# Reading Side-Chain Replacements in a Minibinder for a STAS/SEC14 Domain

The target is a STAS/SEC14 domain-containing protein from Pseudomonadota, or possibly one domain of it. Its binding site combines a strand near the N-terminus with neighbouring helices and loops.

Target sequence: MSSELDILIAPHPAGLRVRVRGEGSLENTIAYWQAILAEVRTSLRKPGGVLLIDEMSGDPLSAGQWQSLVEAMRGQGLEQVRIAHVKPQGLQLVEYCQIYASEAGLDAQVFEDEGQADLWLRHGER

The binder has 63 residues, with two helices joined by a loop and a short strand.

Starting binder sequence: PSILERQILALEAEIDAIFDANRTGSGAANVGRIKLSDDHVRRQFIRYDLINVLREEFKALNS

Co-folded model of the target and the binder:
């Protein structure tokens, strides 16, 4: 039985709050990042930050998959957008995201706690 | 824009159209919910994959 990808996009003081739910496949992960990029491209006021609440289930992406995904995002409009990626109970599942984002020059960090992510997104040093 | 850039923009517009067609919620740009079936996700993936191929060709022509 197919699962449905569910992306909720709401305002946040720093820009956008995005919650994603579904099976954590490569295809679904690409889809929700494409949705985030679409929101950034079409916003009347470009958001300074994205608080990404990652409730995706299933197996983590491989290091190579994360590397490819992050490299594809280079130059697509996120360079001035701070990204706080929240993955409860799973920093190791997304550690490659932060490593490759840093290498690509993106301002992204991963967290298990939304409160810590919110503080970093609003007040963290660049 | 170049032919490759136009093709990329057209694919991005198709991606955005699928998101818009599956969007519910208010008309505010920063508010809404998008729900995609596996079929729609697969279609978006094909477009994304093609965009990446075209971007690599664009980089090669401009290096």
């Amino acid at each position: 039985m197919s699962s449905e990808l569910d992306i909720l996009i709401a305002p946040h003081p720093a820009g956008l709050r995005v919650r994603v739910r579904g099976e954590g496949s490569l295809e679904n992960t690409i889809a929700y990042w494409q949705a985030i990029l679409a929101e950034v491209r079409t916003s009347l006021r470009k958001p300074g930050g994205v608080l990404l609440i990652d409730e995706m289930s299933g197996d983590p992406l491989s290091a190579g998959q994360w590397q490819s995904l992050v490299e594809a995002m280079r130059g697509q409009g996120l360079e001035q957008v701070r990204i706080a990626h929240v993955k409860p109970q799973g920093l190791q599942l997304v550690e490659y995201c932060q490593i490759y984002a840093s290498e690509a020059g993106l301002d992204a960090q991963v967290f298990e706690d939304e409160g810590q992510a919110d503080l970093w997104l609003r007040h963290g040093e660049r | 824009p170049s032919i490759l850039e136009r093709q990329i923009l057209a694919l991005e517009a198709e991606i955005d159209a699928i998101f818009d067609a599956n969007r519910t919620g208010s008309g505010a740009a920063n508010v809404g919910r998008i729900k995609l079936s596996d079929d729609h996700v697969r279609r978006q993936f094909i477009r994304y994959d093609l965009i990446n191929v075209l971007r690599e060709e664009f980089k090669a022509l401009n290096s």

All structures and binding changes here are computed, and none is confirmed by measurement. Each variant is made from and compared with the incumbent, the best design so far.

## 1. A29H+N30F+R42K

Problem: Is A29H+N30F+R42K predicted to be a weaker or stronger partner than the starting design?

Solution: Much weaker, it appears. Originally, binder Asn30 rests against target Leu16, binder Arg42 grazes target Glu27, and binder Ala29 has no lasting contact. The variant cannot be placed reliably, and no single replacement can be blamed.

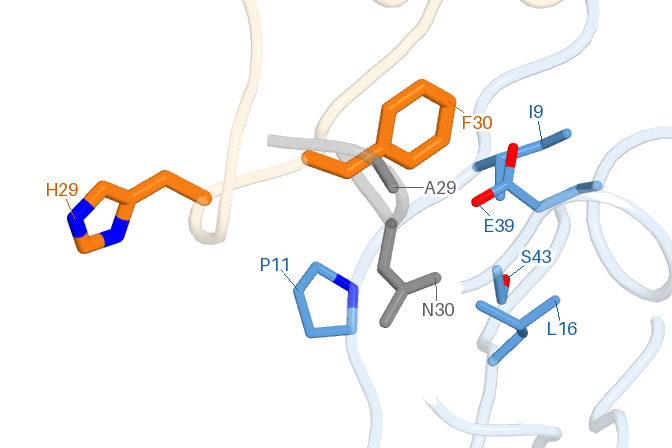
N30F and A29H near target Pro11, Leu16 and Ser43, with old side chains gray, new ones orange and target residues blue. Throughout, dashed lines are the polar contacts of just the one model drawn; only those that persist from model to model count as bonds in the text.

## 2. V31F

Problem: Does V31F enhance predicted binding?

Solution: Yes, it enhances it. In the binder's loop, Val31 touches only target Pro11, whereas phenylalanine also reaches target Ile9, Ala10 and Leu16. The ring probably buries more of this nonpolar patch. This variant becomes the incumbent.

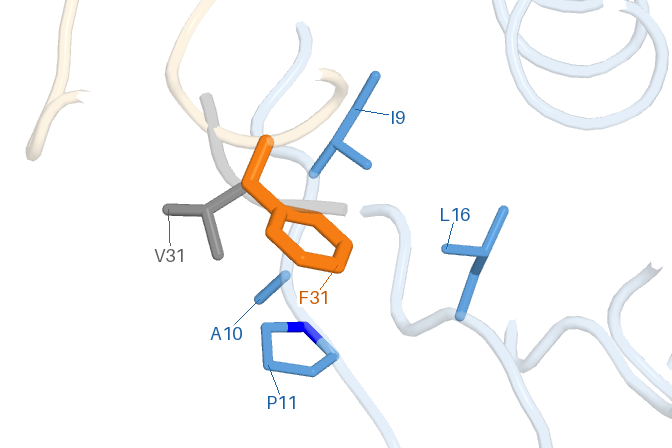
V31F beside target Ile9, Ala10, Pro11 and Leu16.

## 3. Q44I

Problem: Should Q44I be considered a downgrade from the incumbent?

Solution: No, a predicted upgrade. Gln44, on the binder's second helix, has no stable partner, while isoleucine packs against target Ala31. A compact hydrophobic side chain plausibly suits alanine's methyl group. Q44I is carried forward with V31F.

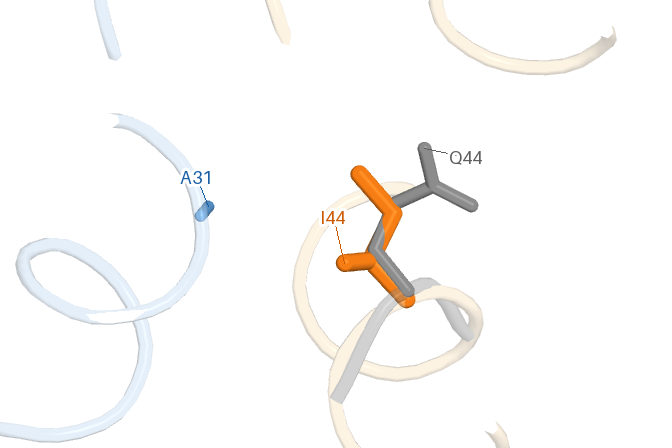
Q44I beside target Ala31.

## 4. A28V

Problem: Is A28V modelled as a weaker or stronger partner?

Solution: Far weaker. Neither residue at this binder loop position holds a target contact, yet the pose shifts and binder Phe31 loses target Leu16. Branched valine may act indirectly, by altering the loop's shape.

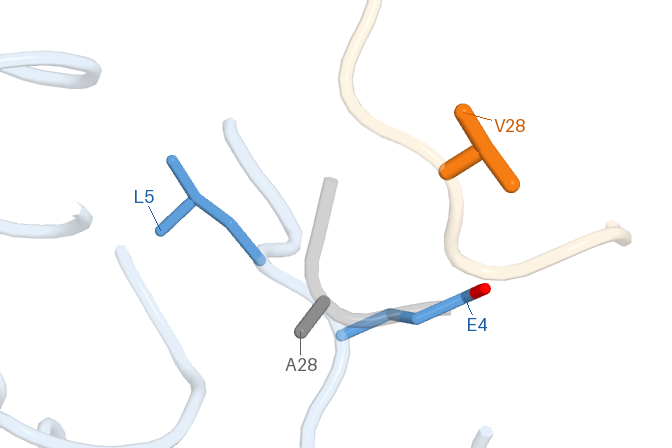
A28V with target Glu4 and Leu5, the old binder laid onto the new pose.

## 5. L36D

Problem: Is L36D expected to enhance binding?

Solution: No, it sharply reduces predicted binding. Leu36, on the binder's strand, meets target Leu5 through both a backbone hydrogen bond and packing. Aspartate yields no dependable pose, perhaps because burying a charge against leucine is costly.

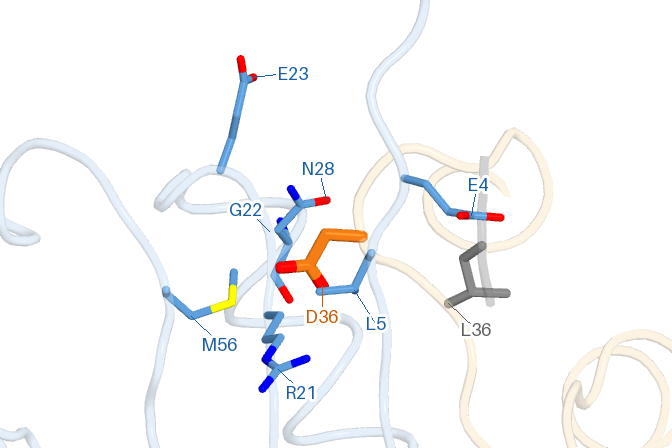
L36D laid onto the earlier pose, near target Glu4, Leu5 and Asn28.

## 6. F31N

Problem: Does F31N count as a downgrade?

Solution: Yes, a large predicted downgrade. Binder Phe31 covers target Ile9, Ala10, Pro11 and Leu16, but with asparagine no convincing complex forms. A small polar amide seems poorly matched to this hydrophobic patch.

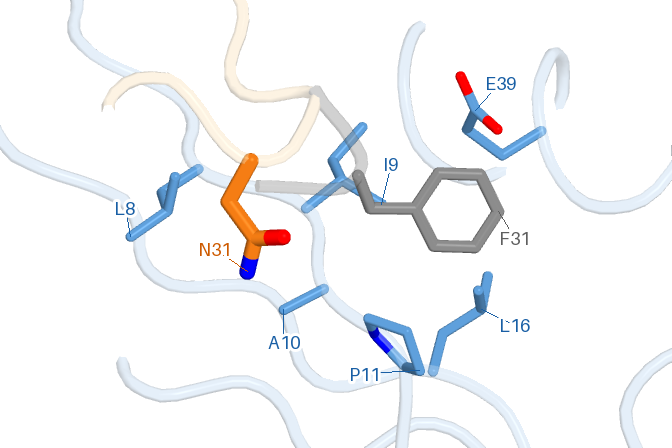
F31N laid onto the earlier pose, near target Ile9, Pro11 and Leu16.

## 7. I34F

Problem: Does I34F make a weaker or stronger partner?

Solution: Much weaker, by prediction. This binder strand position keeps its backbone hydrogen bond to target Ile7 and adds packing there. However, binder Phe19 loses target Ala38, and binder Arg23 loses its salt bridge to target Glu39. The larger ring may wedge the binder away from that target helix, so a local gain costs contacts elsewhere.

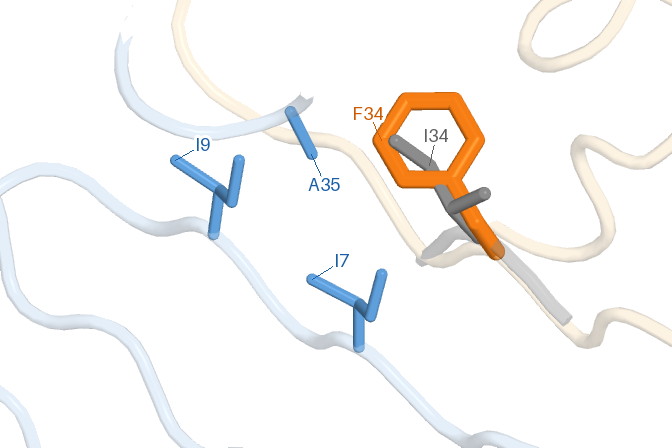
I34F beside target Ile7, Ile9 and Ala35.

## 8. A28Y+F31V+R33K

Problem: Does A28Y+F31V+R33K enhance computed binding?

Solution: No, it greatly reduces it. The variant enlarges binder Ala28, removes the ring covering the target's Pro11 patch, and replaces binder Arg33, which pairs with target Asp6 and lies against target Leu8. No reliable pose emerges, and the three effects cannot be separated.

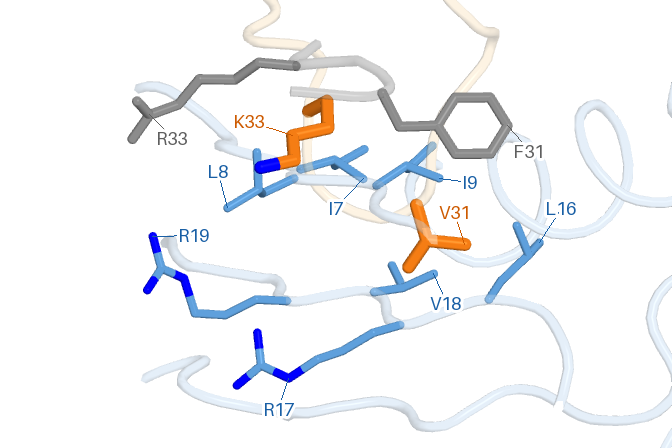
F31V and R33K laid onto the earlier pose, near target Leu8, Ile9 and Leu16.

## 9. F31Y+K35R+E57I

Problem: Should F31Y+K35R+E57I be considered a downgrade?

Solution: No, essentially a lateral move in the predictions. Binder Tyr31 keeps phenylalanine's contacts, suggesting that either ring fits. Binder Lys35 packs against target Glu4 and Asp6, while arginine leaves Asp6 and adds a salt bridge to Glu4. Binder position 57 engages nothing consistently either way. The incumbent stays.

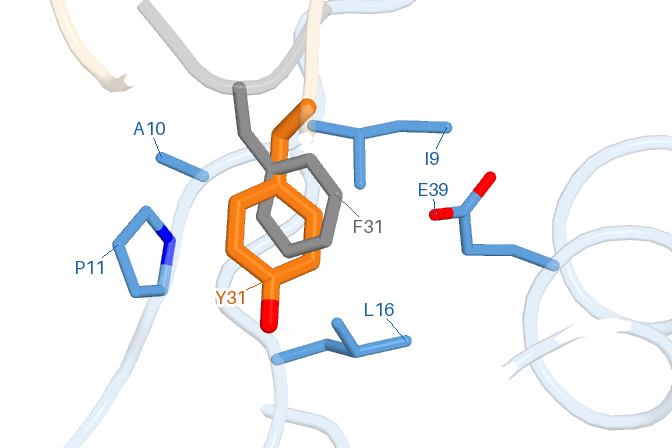
F31Y beside target Ile9, Ala10, Pro11 and Leu16.

## 10. R23Y+F31E+F45K

Problem: Is R23Y+F31E+F45K predicted to be a weaker or stronger partner?

Solution: Far weaker, it appears, with no trustworthy pose. Tyrosine cannot reproduce binder Arg23's salt bridge to target Glu39, and binder Glu31 brings charge to a nonpolar patch. Binder Phe45, which lies against target Glu27 and Ile30, also changes, so the cause remains unresolved.

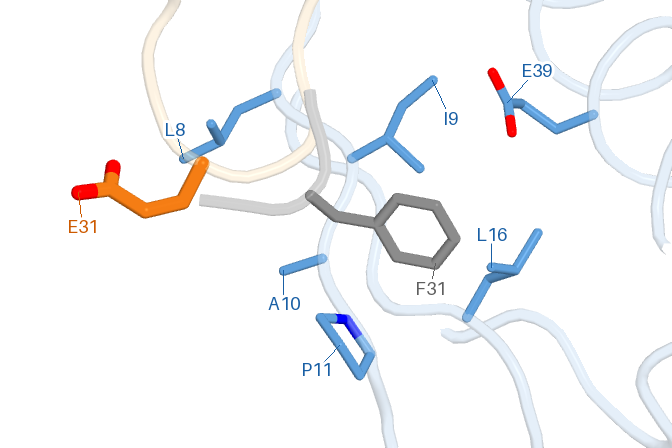
F31E laid onto the earlier pose, near target Ile9, Pro11, Leu16 and Glu39.

## 11. G27K+F31V+F45K

Problem: Does G27K+F31V+F45K enhance binding?

Solution: Yes, it enhances predicted binding. In the binder's loop, Lys27 hydrogen-bonds to target Thr42, where glycine has no steady partner, while Val31 retains only target Pro11. Binder Lys45 preserves phenylalanine's packing against target Glu27 and Ile30, plausibly through its long hydrocarbon stem.

Elsewhere, binder Asn30 gains packing with target Leu16 and a hydrogen bond to target Ser43. Binder Ile34 settles against target Ile7, while binder Val41 loses target Leu5. The new contacts may outweigh the losses, but no replacement earns the credit alone. This variant, still carrying Q44I, becomes the incumbent.

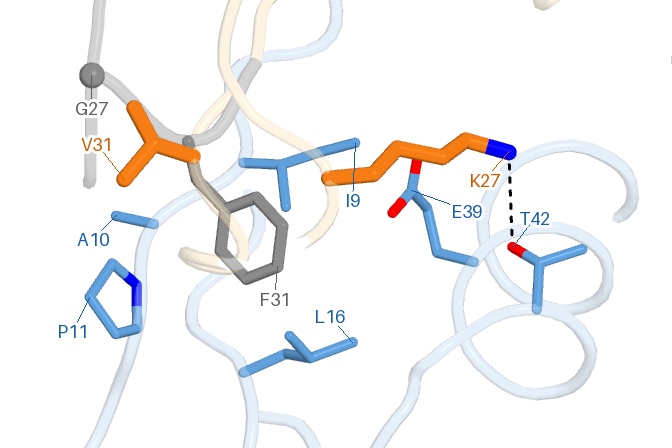
F31V and G27K near target Pro11, Leu16, Glu39 and Thr42.

## 12. P1M

Problem: Is P1M a downgrade from the incumbent?

Solution: No, a computed lateral move. The binder's first residue makes no persistent target contact as either proline or methionine, and the replacement is not kept.

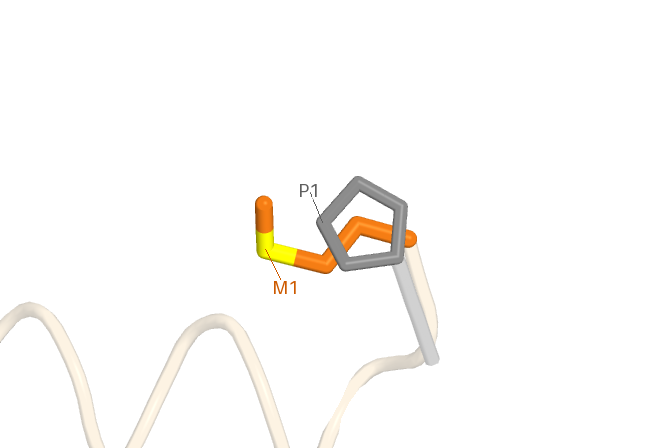
P1M, with no target residue close enough to draw.

## 13. F19L

Problem: Is F19L expected to be a weaker or stronger partner?

Solution: Apparently neither. Phe19, on the binder's first helix, spans target Gln34, Ala35 and Ala38, while the smaller leucine reaches only Ala35. Binder Tyr48 also loses target Gln34, but binder Asn30 gains a hydrogen bond to target Glu39, which may compensate. The incumbent stays.

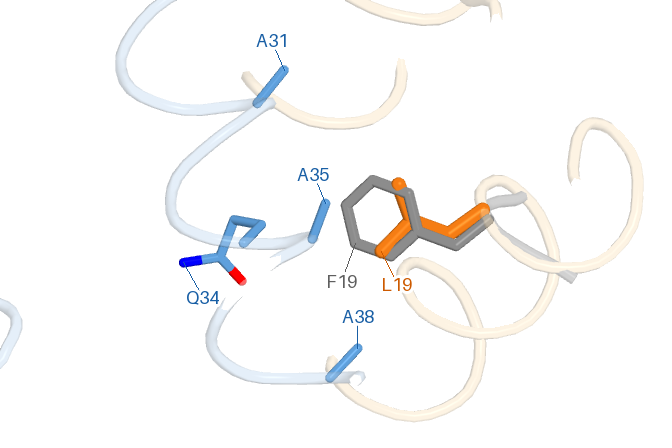
F19L beside target Gln34, Ala35 and Ala38.

## 14. Y48D

Problem: Does Y48D enhance modelled binding?

Solution: No, it reduces it. Tyr48, on the binder's second helix, lies across target Ile30, Gln34 and Ala72. Aspartate keeps Ile30 and hydrogen-bonds to Gln34 but misses Ala72, and binder Asn30 loses target Ser43. Gains elsewhere, including a salt bridge from binder Asp16 to target Arg41, seemingly cannot replace the ring's broad coverage.

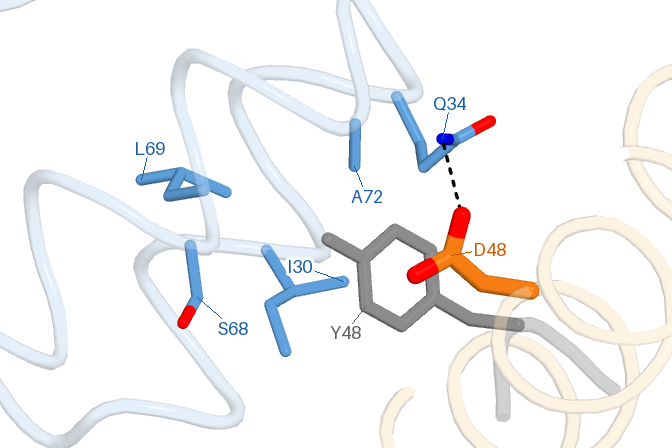
Y48D beside target Ile30, Gln34 and Ala72.

## 15. I44Y

Problem: Should I44Y be considered a downgrade?

Solution: Yes, a severe predicted downgrade. Binder Ile44 fits against target Ala31, whereas tyrosine leaves the binder's placement uncertain. The space between the helices may be too tight for a rigid ring.

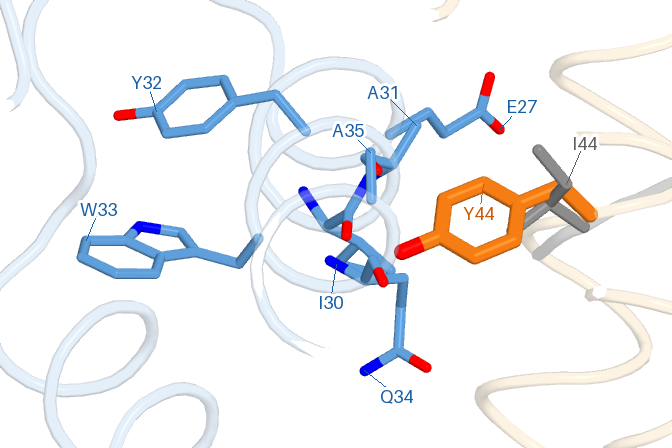
I44Y laid onto the earlier pose, near target Ile30, Ala31 and Gln34.

## 16. I15V+A29Q+R33Q

Problem: Is I15V+A29Q+R33Q a weaker or stronger partner?

Solution: Neither, by prediction. Binder Gln33 trades arginine's salt bridge with target Asp6 for a hydrogen bond and packing, and still touches target Leu8, so the charge seems dispensable here. Binder position 15 loses a marginal contact with target Gln34, and position 29 still only brushes target Pro11. None is carried forward.

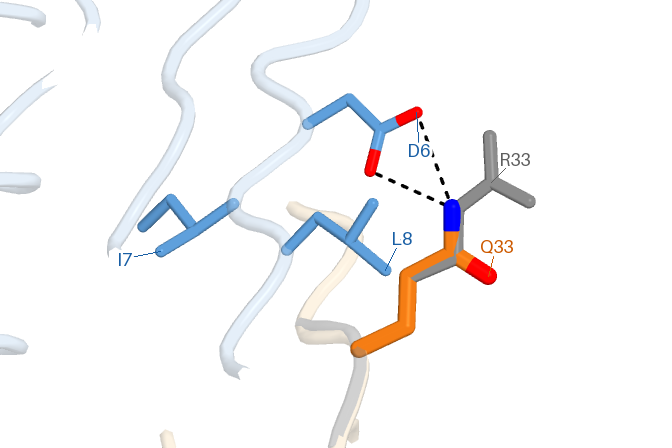
R33Q beside target Asp6, Ile7 and Leu8.

## 17. K45R

Problem: Does K45R enhance binding?

Solution: No, predicted binding is essentially unaltered. Binder Lys45 packs against target Glu27 and Ile30, and arginine keeps Ile30 while forming a salt bridge with Glu27. Competition from water may limit that bridge's value. Lysine stays.

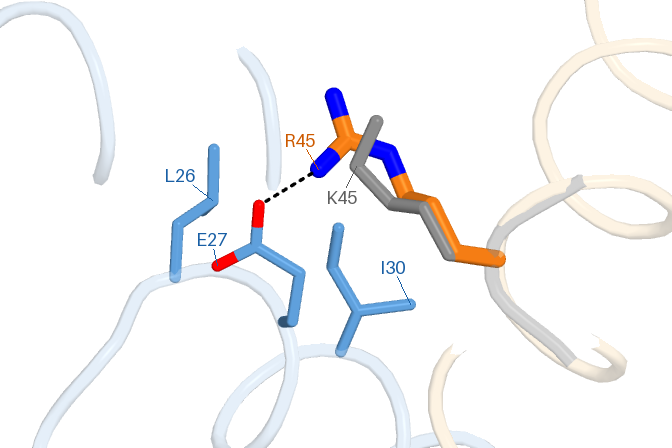
K45R beside target Leu26, Glu27 and Ile30.

## 18. D38S

Problem: Does D38S count as a downgrade?

Solution: No, it is modelled as a lateral move. Asp38, on the binder's second helix, hydrogen-bonds to target Ser2, while serine merely skims target Ser2 and Ser3. A bond to this potentially mobile terminus probably contributes little. The incumbent stays.

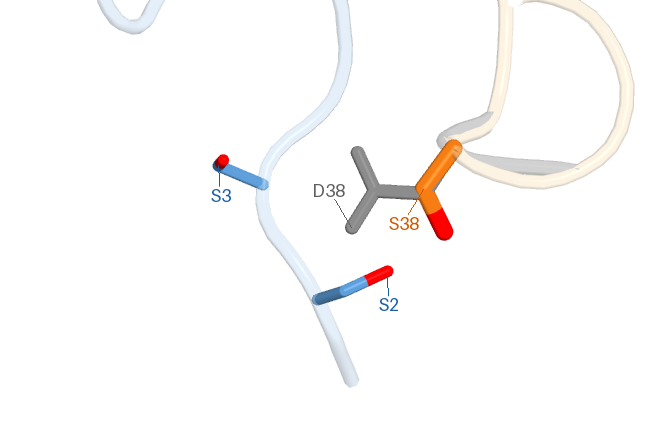
D38S beside target Ser2 and Ser3.

## What the target wants from a binder

The best design overall is variant 11, which differs from the start by G27K+Q44I+F45K, position 31 having returned to valine. It is predicted to bind far better than the start, with a confidently modelled interface.

Final binder sequence: PSILERQILALEAEIDAIFDANRTGSKAANVGRIKLSDDHVRRIKIRYDLINVLREEFKALNS

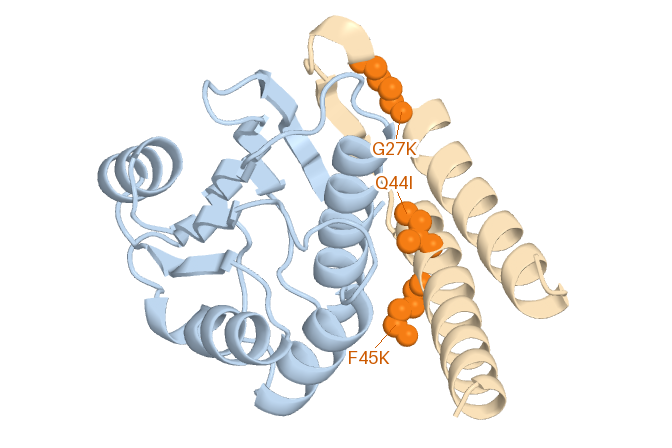
The final complex, with the target pale blue, the binder pale orange and side chains that differ from the start as orange spheres.

The predictions favor a binder strand whose Gly32, Ile34 and Leu36 pair backbones with target Ile9, Ile7 and Leu5, with aliphatic side chains at 34 and 36. On the binder's second helix, they favor compact, hydrophobic Ile44 against target Ala31 and aromatic Tyr48 across target Ile30, Gln34 and Ala72. Binder position 45 accepts long side chains, with lysine and arginine faring alike.

In the binder's loop, position 31 suits a nonpolar or aromatic residue. Phenylalanine beats valine as a single replacement, though valine serves in the best design, where binder Lys27 reaches target Thr42. Binder positions 19, 33, 35 and 38 tolerate some change.

The predictions disfavor aspartate at binder positions 36 and 48, asparagine at 31, bulky rings at 34 and 44, and enlargement of Ala28, even though that residue has no steady hold on the target.